# Tuning a nanobody against an HPr family phosphocarrier protein

The target, an HPr family phosphocarrier protein from a Betaproteobacteria bacterium: MQTRLIELTNRLGLHARACAKIVRVASQFRCNISLVWNGRCASASSIMAVMLLAASVGATIRVETSGPDEAEAMTAMVELIAGQFGEDR

The starting nanobody, with numbering sequential along each chain: QVKLQESGGGLVQPGESLTLSCAVSVRLTIGIEAGWYRQAPGKQREMVASILSFGDTKYLDSVKGRFTVSRDNTKNTVKLQMNSLKPEDTAIYYCNAIRYRDDSGDEYWGQGTQVTVSS

Here is the predicted structure of the unmutated complex.
């Protein structure tokens, strides 16, 4: 299992489009991917669970990956979040 | 060590197009964000375009709709298609890559290629 702390730096945080990108990217891996913030844990396979975290800009979220491709999945989540979900503006 | 080599710069007239290419010395895999910056004389370097490994793109407002960034994992290249070029686009264009391996990314730069749009 791998664990990383990543700060949200995109202006809107975990809004619908960002959450959809998390789910889309997560679906390419065979491992379990979880996001944890403010005492809540969400599976990255569920857009509703990720949206319910309600994490805003400046939130430090914990990403957990566990399974066969956990290292590659962690790299993908770090890229997506640190790259601000590739958002214009 | 990641090495970046730009090509495709040159002198063009307003309204013409150029394609910049960047050869990357490592495989363009998940975890590598690529992009283009530019610097005109007397100005600070500014981001022009970036592309994530999953295809999401970001552009400077003044080039949006005219420039297109792409990446080709088969050829290990990053390209910038520049259409409808203006004198204001005259600058040295730098290929950039960020490799995410931990909480922070390692950043790499090419040597730059000159683009000149005559006035």
């Amino acid at each position: 299992m791998q664990t990383r702390l990543i700060e949200l730096t995109n202006r809107l945080g975990l809004h619908a489009r960002a959450c959809a990108k998390i789910v889309r990217v997560a679906s390419q891996f065979r491992c379990n991917i979880s996001l944890v913030w403010n005492g809540r844990c969400a599976s990255a396979s569920s857009i509703m669970a990720v949206m319910l975290l309600a994490a805003s800009v400046g939130a430090t979220i914990r990403v957990e990956t566990s399974g066969p491709d956990e290292a590659e999945a962690m790299t993908a989540m770090v890229e997506l979040i640190a790259g601000q979900f590739g958002e214009d503006r | 060590q990641v090495k970046l080599q730009e090509s495709g710069g040159g002198l063009v007239q307003p309204g013409e197009s150029l394609t910049l290419s960047c050869a990357v010395s490592v495989r363009l895999t998940i975890g590598i964000e690529a992009g283009w910056y530019r610097q005109a004389p007397g100005k600070q370097r500014e981001m022009v375009a970036s592309i994530l490994s999953f295809g999401d793109t970001k552009y400077l407002d003044s080039v949006k709709g005219r420039f297109t960034v792409s990446r080709d994992n088969t050829k290990n290249t990053v390209k910038l298609q520049m259409n409808s070029l203006k004198p204001e686009d005259t600058a040295i264009y730098y290929c950039n890559a960020i490799r995410y391996r931990d909480d922070s990314g390692d950043e790499y730069w090419g040597q730059g290629t000159q683009v000149t749009v005559s006035s």

All structures and binding effects here are computed, not measured.

## 1. I30D + K58H

The binder's I30, in CDR1, packs against target F29, T75 and A76, and its K58, in CDR2, lies against target E87. Would I30D + K58H make the binder better?

Probably not; it looks far worse, with no reliable binding pose. Aspartate may suit that largely nonpolar patch poorly, and histidine gives up most of the positive charge beside E87. Either could be responsible, and the starting design stays.

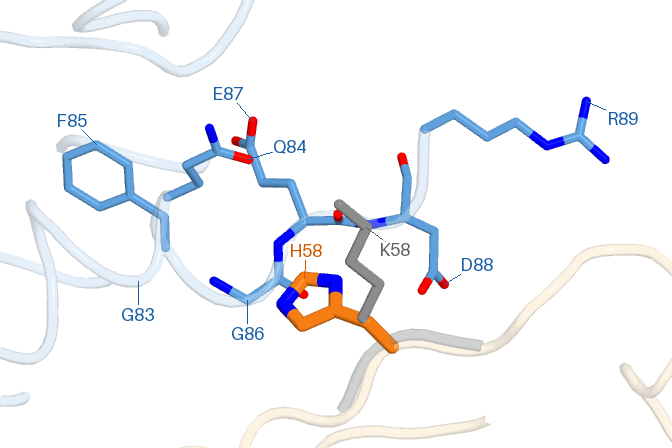
K58H overlaid on the earlier pose near target G86, E87 and D88, with the old side chain gray, the new one orange and target residues blue. These views use one predicted model apiece and draw its polar contacts as dashes; some don't hold up in repeat predictions, and the text doesn't count them.

## 2. R101S + G105S

In the binder's CDR3, neither R101 nor G105 steadily touches the target. How does R101S + G105S affect affinity?

There is no discernible predicted effect, so the pair is dropped. S101 grazes target R4, S105 makes no steady contact, and binder L52 picks up target L80.

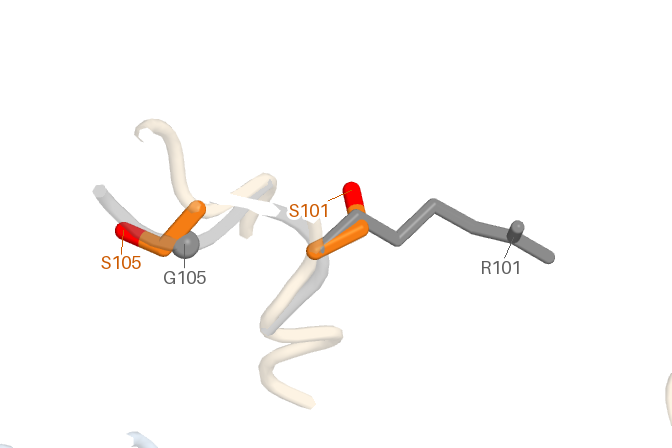
R101S + G105S, with no target residue near enough to draw.

## 3. S53Y + D56I

In CDR2, binder S53 hydrogen-bonds to target E79 through backbone and side chain, while binder D56 forms salt bridges with target K21 and R24. Is S53Y + D56I a gain, a loss or a wash?

A large predicted loss, with no convincing pose. Isoleucine cannot pair with those positive charges, and tyrosine is probably too long to reproduce serine's close hydrogen bond.

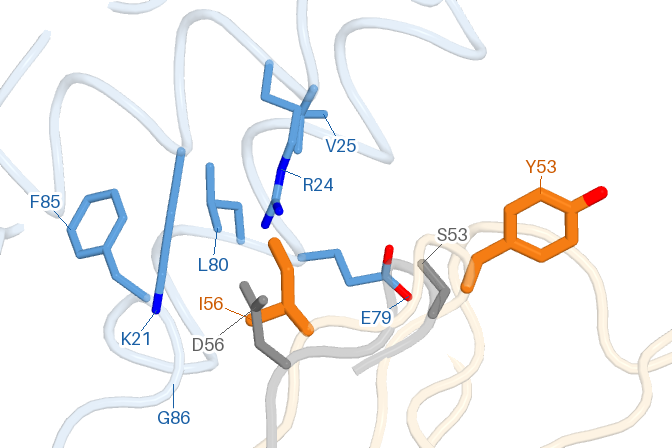
S53Y + D56I with target K21, R24 and E79.

## 4. I30T + G31T

Binder I30 rests on target F29, T75 and A76, and the backbone of binder G31 hydrogen-bonds to target E79. Is binding preserved, improved or reduced after I30T + G31T?

Sharply reduced, the prediction says, and the nanobody finds no dependable placement. Glycine allows close approaches and backbone angles that branched threonine resists, which may matter here, though I30T could also contribute.

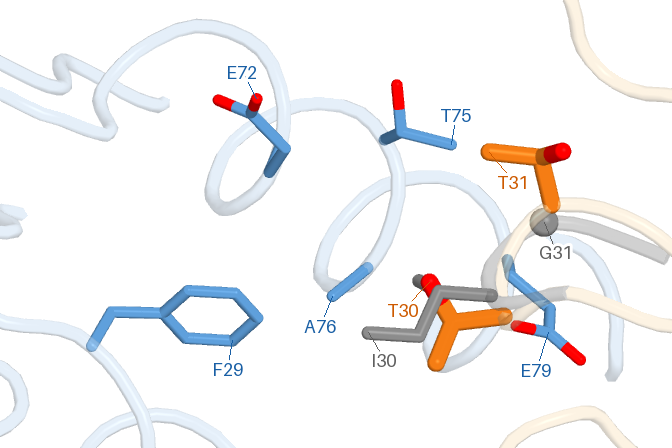
I30T + G31T overlaid on the earlier pose near target F29, T75, A76 and E79.

## 5. E33D + Y100F

Binder E33, in CDR1, brushes target E79 and G83, while binder Y100, in CDR3, lies across V78, E79 and A82 of a target helix. Is binding lost with E33D + Y100F?

Yes, predicted binding declines steeply, leaving no trustworthy pose. The substitutions only shorten an acid and remove a hydroxyl, and the contacts do not explain so large an effect.

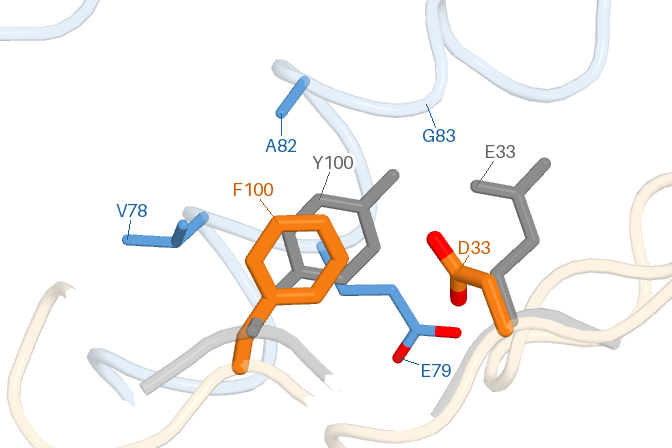
E33D + Y100F overlaid on the earlier pose near target V78, E79, A82 and G83.

## 6. I30R + D103Q

Binder I30 covers target F29, T75 and A76, whereas binder D103, in CDR3, only skims target R4 and L5. Would I30R + D103Q improve the binder?

Probably not; it looks about unchanged and is set aside. R30 only brushes target Q28, F29, T75 and E79, while Q103 packs against target I6 and E7 and hydrogen-bonds to the E7 backbone. One change may offset the other, but isoleucine at 30 seems dispensable.

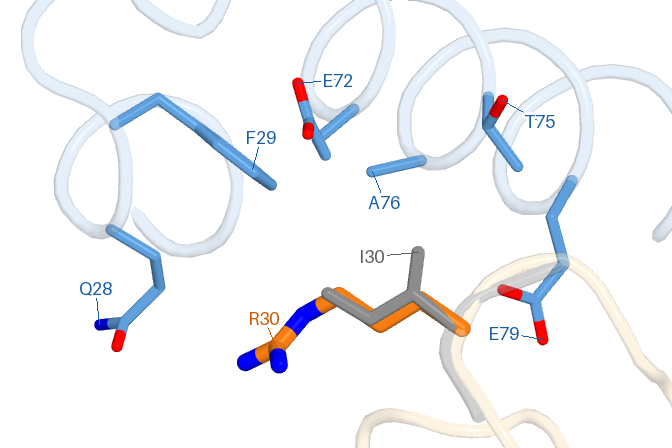
I30R with target Q28, F29, T75 and E79.

## 7. G31T + T57R

Binder G31 makes its backbone hydrogen bond to target E79, and binder T57, in CDR2, grazes target G86. What does G31T + T57R do to affinity?

Predicted affinity falls sharply, and no clear pose emerges. G31T has now fared badly with different partners, which casts suspicion on it without clearing T57R.

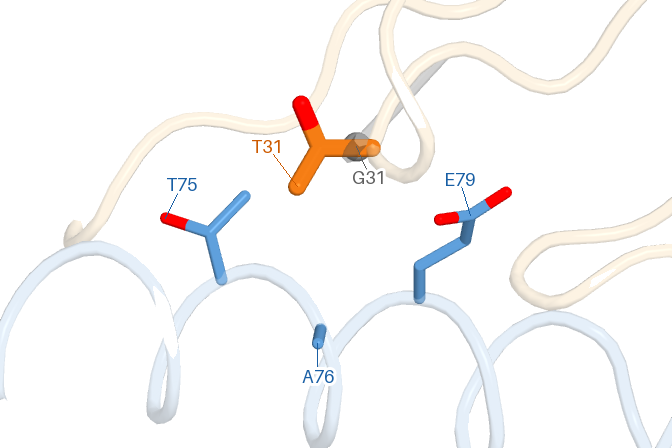
G31T overlaid on the earlier pose near target T75, A76 and E79.

## 8. L52Q + D102G

Binder L52, in CDR2, sits against target G86, and binder D102, in CDR3, lightly touches target V78. A quick check on L52Q + D102G: gain, loss or wash?

A predicted loss. Q52 hydrogen-bonds to the backbone of target E79 and G102 skims target R4 and V78, but the salt bridge from binder framework residue K64 to target D88 disappears. A polar amide may be a poor trade for leucine near target L80 and F85, and glycine may loosen CDR3.

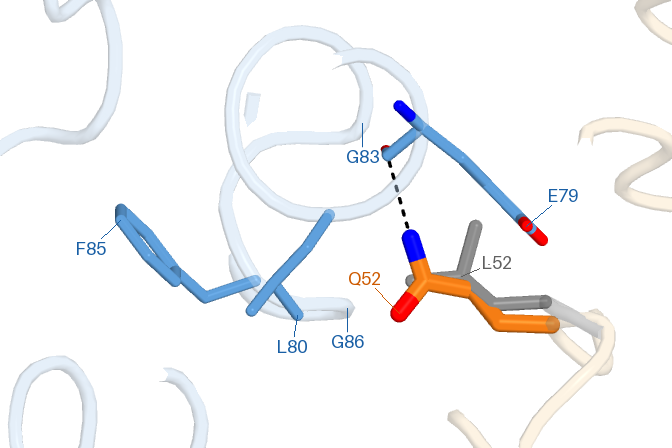
L52Q with target E79, L80, F85 and G86.

## 9. G31D + Y100F

Binder G31 and Y100 both meet target E79, and Y100 also covers target V78 and A82. Does G31D + Y100F preserve, improve or reduce binding?

It greatly reduces predicted binding, with no credible pose. Aspartate would bring bulk and negative charge next to E79. Both this position and Y100F featured in earlier losses, however, so the blame cannot be divided.

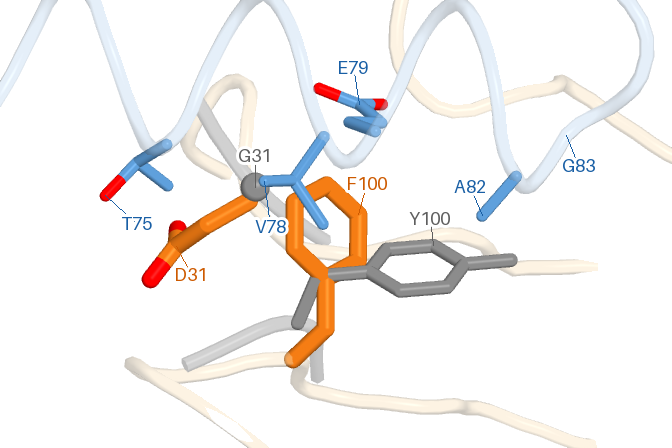
G31D + Y100F overlaid on the earlier pose near target V78, E79 and A82.

## 10. F54W + T57A

Binder F54, in CDR2, nestles among target helix residues V25, Q28 and A76, and binder T57 brushes target G86. Is binding lost with F54W + T57A?

Yes, predicted binding declines. Yet W54 keeps those neighbors and adds target F29, and A57 still brushes G86. Binder L52 also gains target L80 and F85, and binder D102 forms a salt bridge with target R4. The contacts do not explain the decline: a more extensive interface need not fit better.

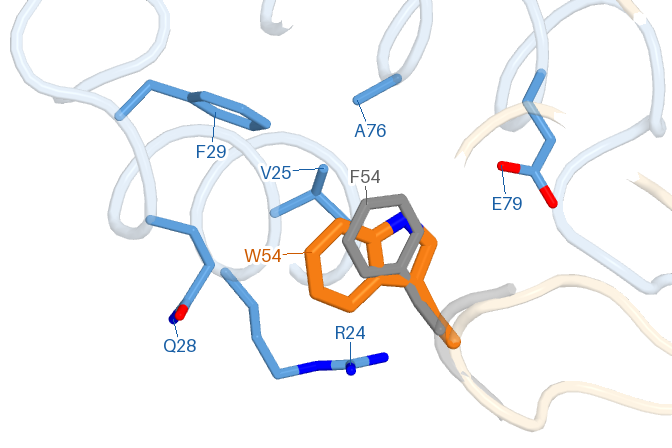
F54W with target V25, Q28, F29 and A76.

## 11. I98V + D103P + G105K

In the binder's CDR3, I98 and G105 have no steady target contact, and D103 skims target R4 and L5. Would I98V + D103P + G105K make the binder better?

Probably not; it looks far worse and has no reliable pose. Little direct contact is at stake, so a change in loop shape is a plausible cause.

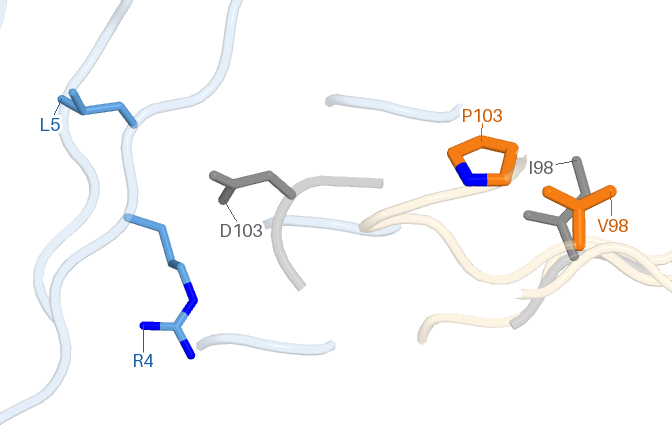
I98V + D103P overlaid on the earlier pose near target R4 and L5.

## 12. K58E + Y59R

In CDR2, binder K58 lies against target E87 and binder Y59 grazes target D88. How does K58E + Y59R affect affinity?

Predicted affinity decreases, so the starting design remains the best design so far. The nanobody adopts a different pose, with E58 against target L12 and R59 making no steady contact. Repulsion between the new glutamate and the acidic E87 and D88 is a likely reason.

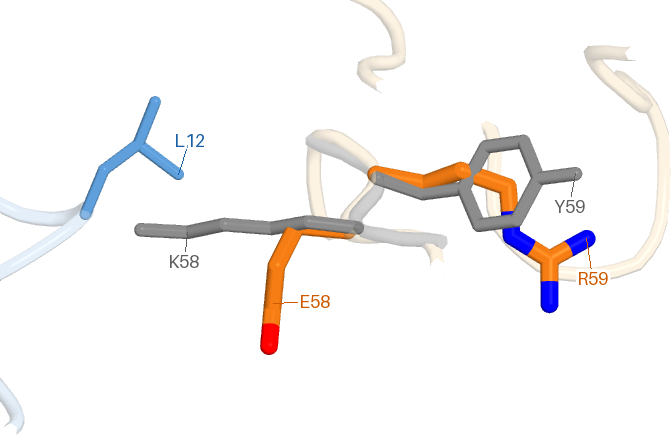
K58E + Y59R near target L12, with the old binder overlaid on the variant's pose.

## 13. D102P + G105S

Binder D102 just reaches target V78, and binder G105 has no steady partner. Is D102P + G105S a gain, a loss or a wash?

A predicted gain, and this becomes the best design so far. P102 packs against target M74, and its backbone hydrogen-bonds to target R4, while S105 makes no steady contact. Binder L52 gains target L80, and binder I30 loses target T75. Proline may stiffen the loop while offering a nonpolar ring to methionine, though its effect is not isolated from that of G105S.

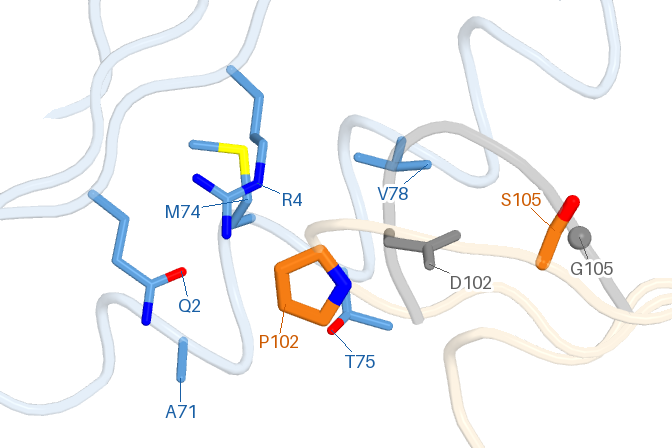
D102P + G105S with target R4, M74 and V78.

## 14. I30F + Y59R + Y100I

Binder I30 now rests on target A76, binder Y59 brushes target D88, and binder Y100 covers target V78, E79 and A82. Is binding preserved, improved or reduced by I30F + Y59R + Y100I?

It is predicted to be greatly reduced, with no dependable pose. Isoleucine cannot reproduce tyrosine's flat face or hydroxyl, though the other substitutions may share the blame.

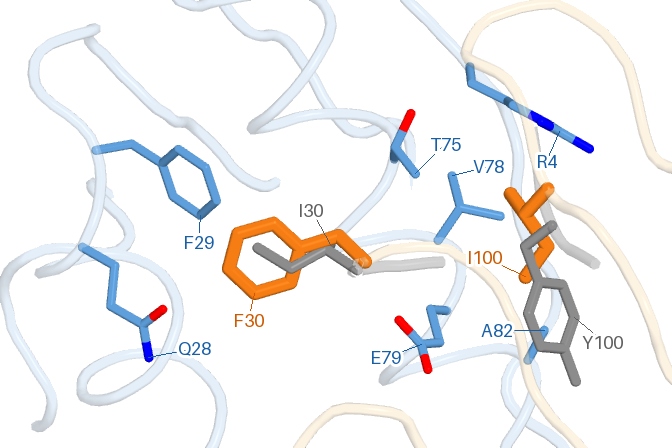
I30F + Y100I with target F29, V78, E79 and A82.

## 15. R101S + D103T

Binder R101 now grazes target T75 and V78, and binder D103 grazes target R4. Is binding lost with R101S + D103T?

No, predicted binding improves, and both substitutions join the best design so far. The S101 backbone hydrogen-bonds to target R4, T103 still skims R4, and binder Y59 gains a backbone hydrogen bond to target D88. The pair with R101S made no difference in round 2, so proline at 102 or threonine at 103 may help position the serine.

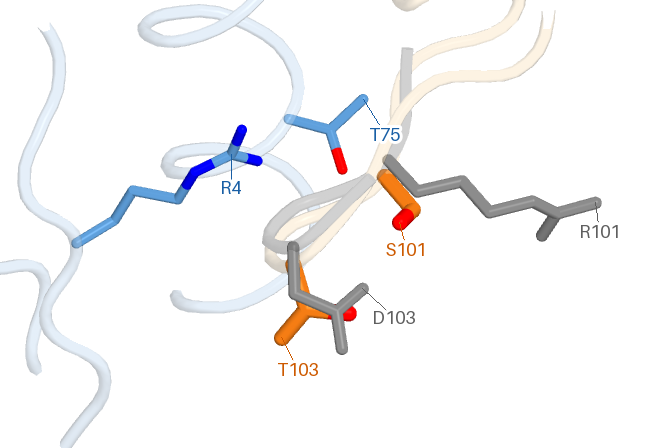
R101S + D103T with target R4 and T75.

## 16. T29G + A34L + Y59R

In the binder's CDR1, T29 and A34 make no steady target contact, while the backbone of binder Y59 hydrogen-bonds to target D88. Would T29G + A34L + Y59R make the binder better?

Probably, yes, and all are carried into the best design so far. G29 and L34 still have no steady contact, and R59 only brushes D88, giving up the hydrogen bond. The contacts do not explain the predicted gain, which might come from CDR1 shape or internal packing.

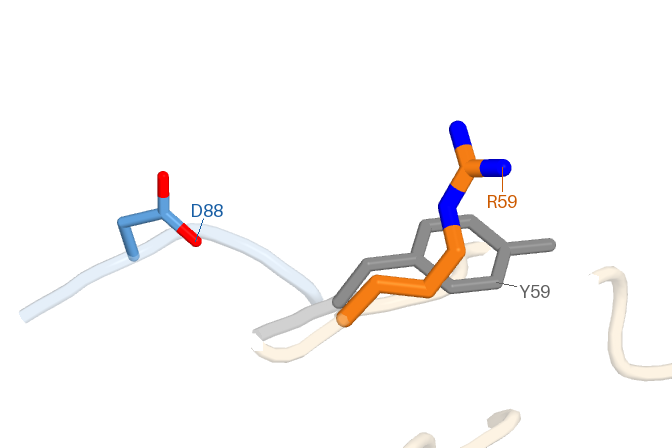
Y59R with target D88.

## 17. L52I + D56N + Y100D

Binder L52 packs against target L80, F85 and G86, binder D56 pairs with target K21 and R24, and binder Y100 covers target V78, E79 and A82. What does L52I + D56N + Y100D do to affinity?

Predicted affinity drops steeply, with no convincing pose, and the variant is dropped. Asparagine cannot form the salt bridges, aspartate replaces a ring with a negative charge beside E79, and isoleucine branches differently from leucine. Any of these could contribute.

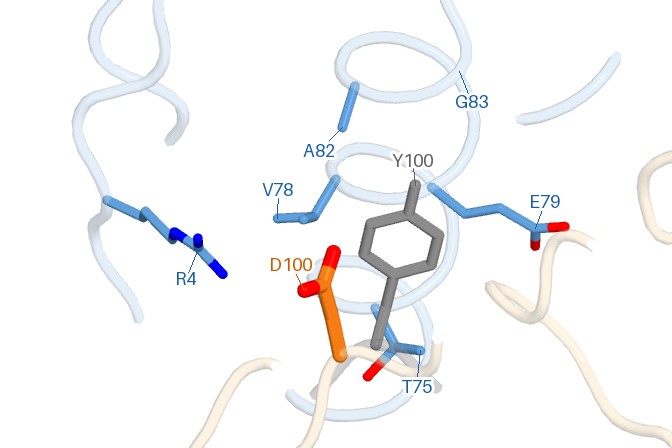
Y100D overlaid on the earlier pose near target V78, E79 and A82.

## What this target wants from a binder

The overall best design comes from round 16 and carries T29G + A34L + Y59R + R101S + D102P + D103T + G105S. Its modelled interface is confident, and it is predicted to bind far better than the start.

Its sequence: QVKLQESGGGLVQPGESLTLSCAVSVRLGIGIELGWYRQAPGKQREMVASILSFGDTKRLDSVKGRFTVSRDNTKNTVKLQMNSLKPEDTAIYYCNAIRYSPTSSDEYWGQGTQVTVSS

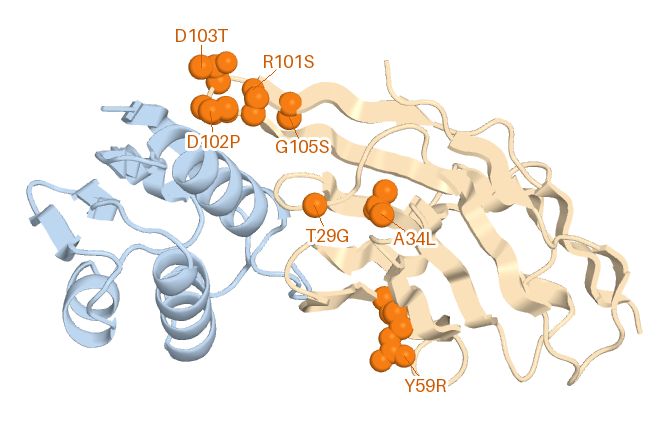
The final complex, with the target pale blue, the binder pale orange and the side chains that differ from the start as orange spheres.

The predictions favor keeping the core intact, although substitutions always came in groups and single-position preferences are inferred. Target E79 is central, with hydrogen bonds from the binder's small G31 and S53 and packing from its aromatic F54 and Y100. F54 also covers target V25, A76 and L80, and Y100 covers target V78 and A82. Nonpolar binder L52 suits target L80, F85 and G86.

Around that core, the predictions favor complementary charges: an acid at binder 56 for target K21 and R24, and lysines at binder 58 and 64 by target E87 and D88. In CDR3, they favor serine at 101 and proline at 102, whose backbones hold target R4 while the proline ring meets target A71 and M74.

They argue against a side chain at binder 31, lost negative charge at 56, an acid at 58, and replacing L52, S53, F54 or Y100, even with similar residues. The predicted gains all come from changing positions that have little side-chain contact with the target to begin with.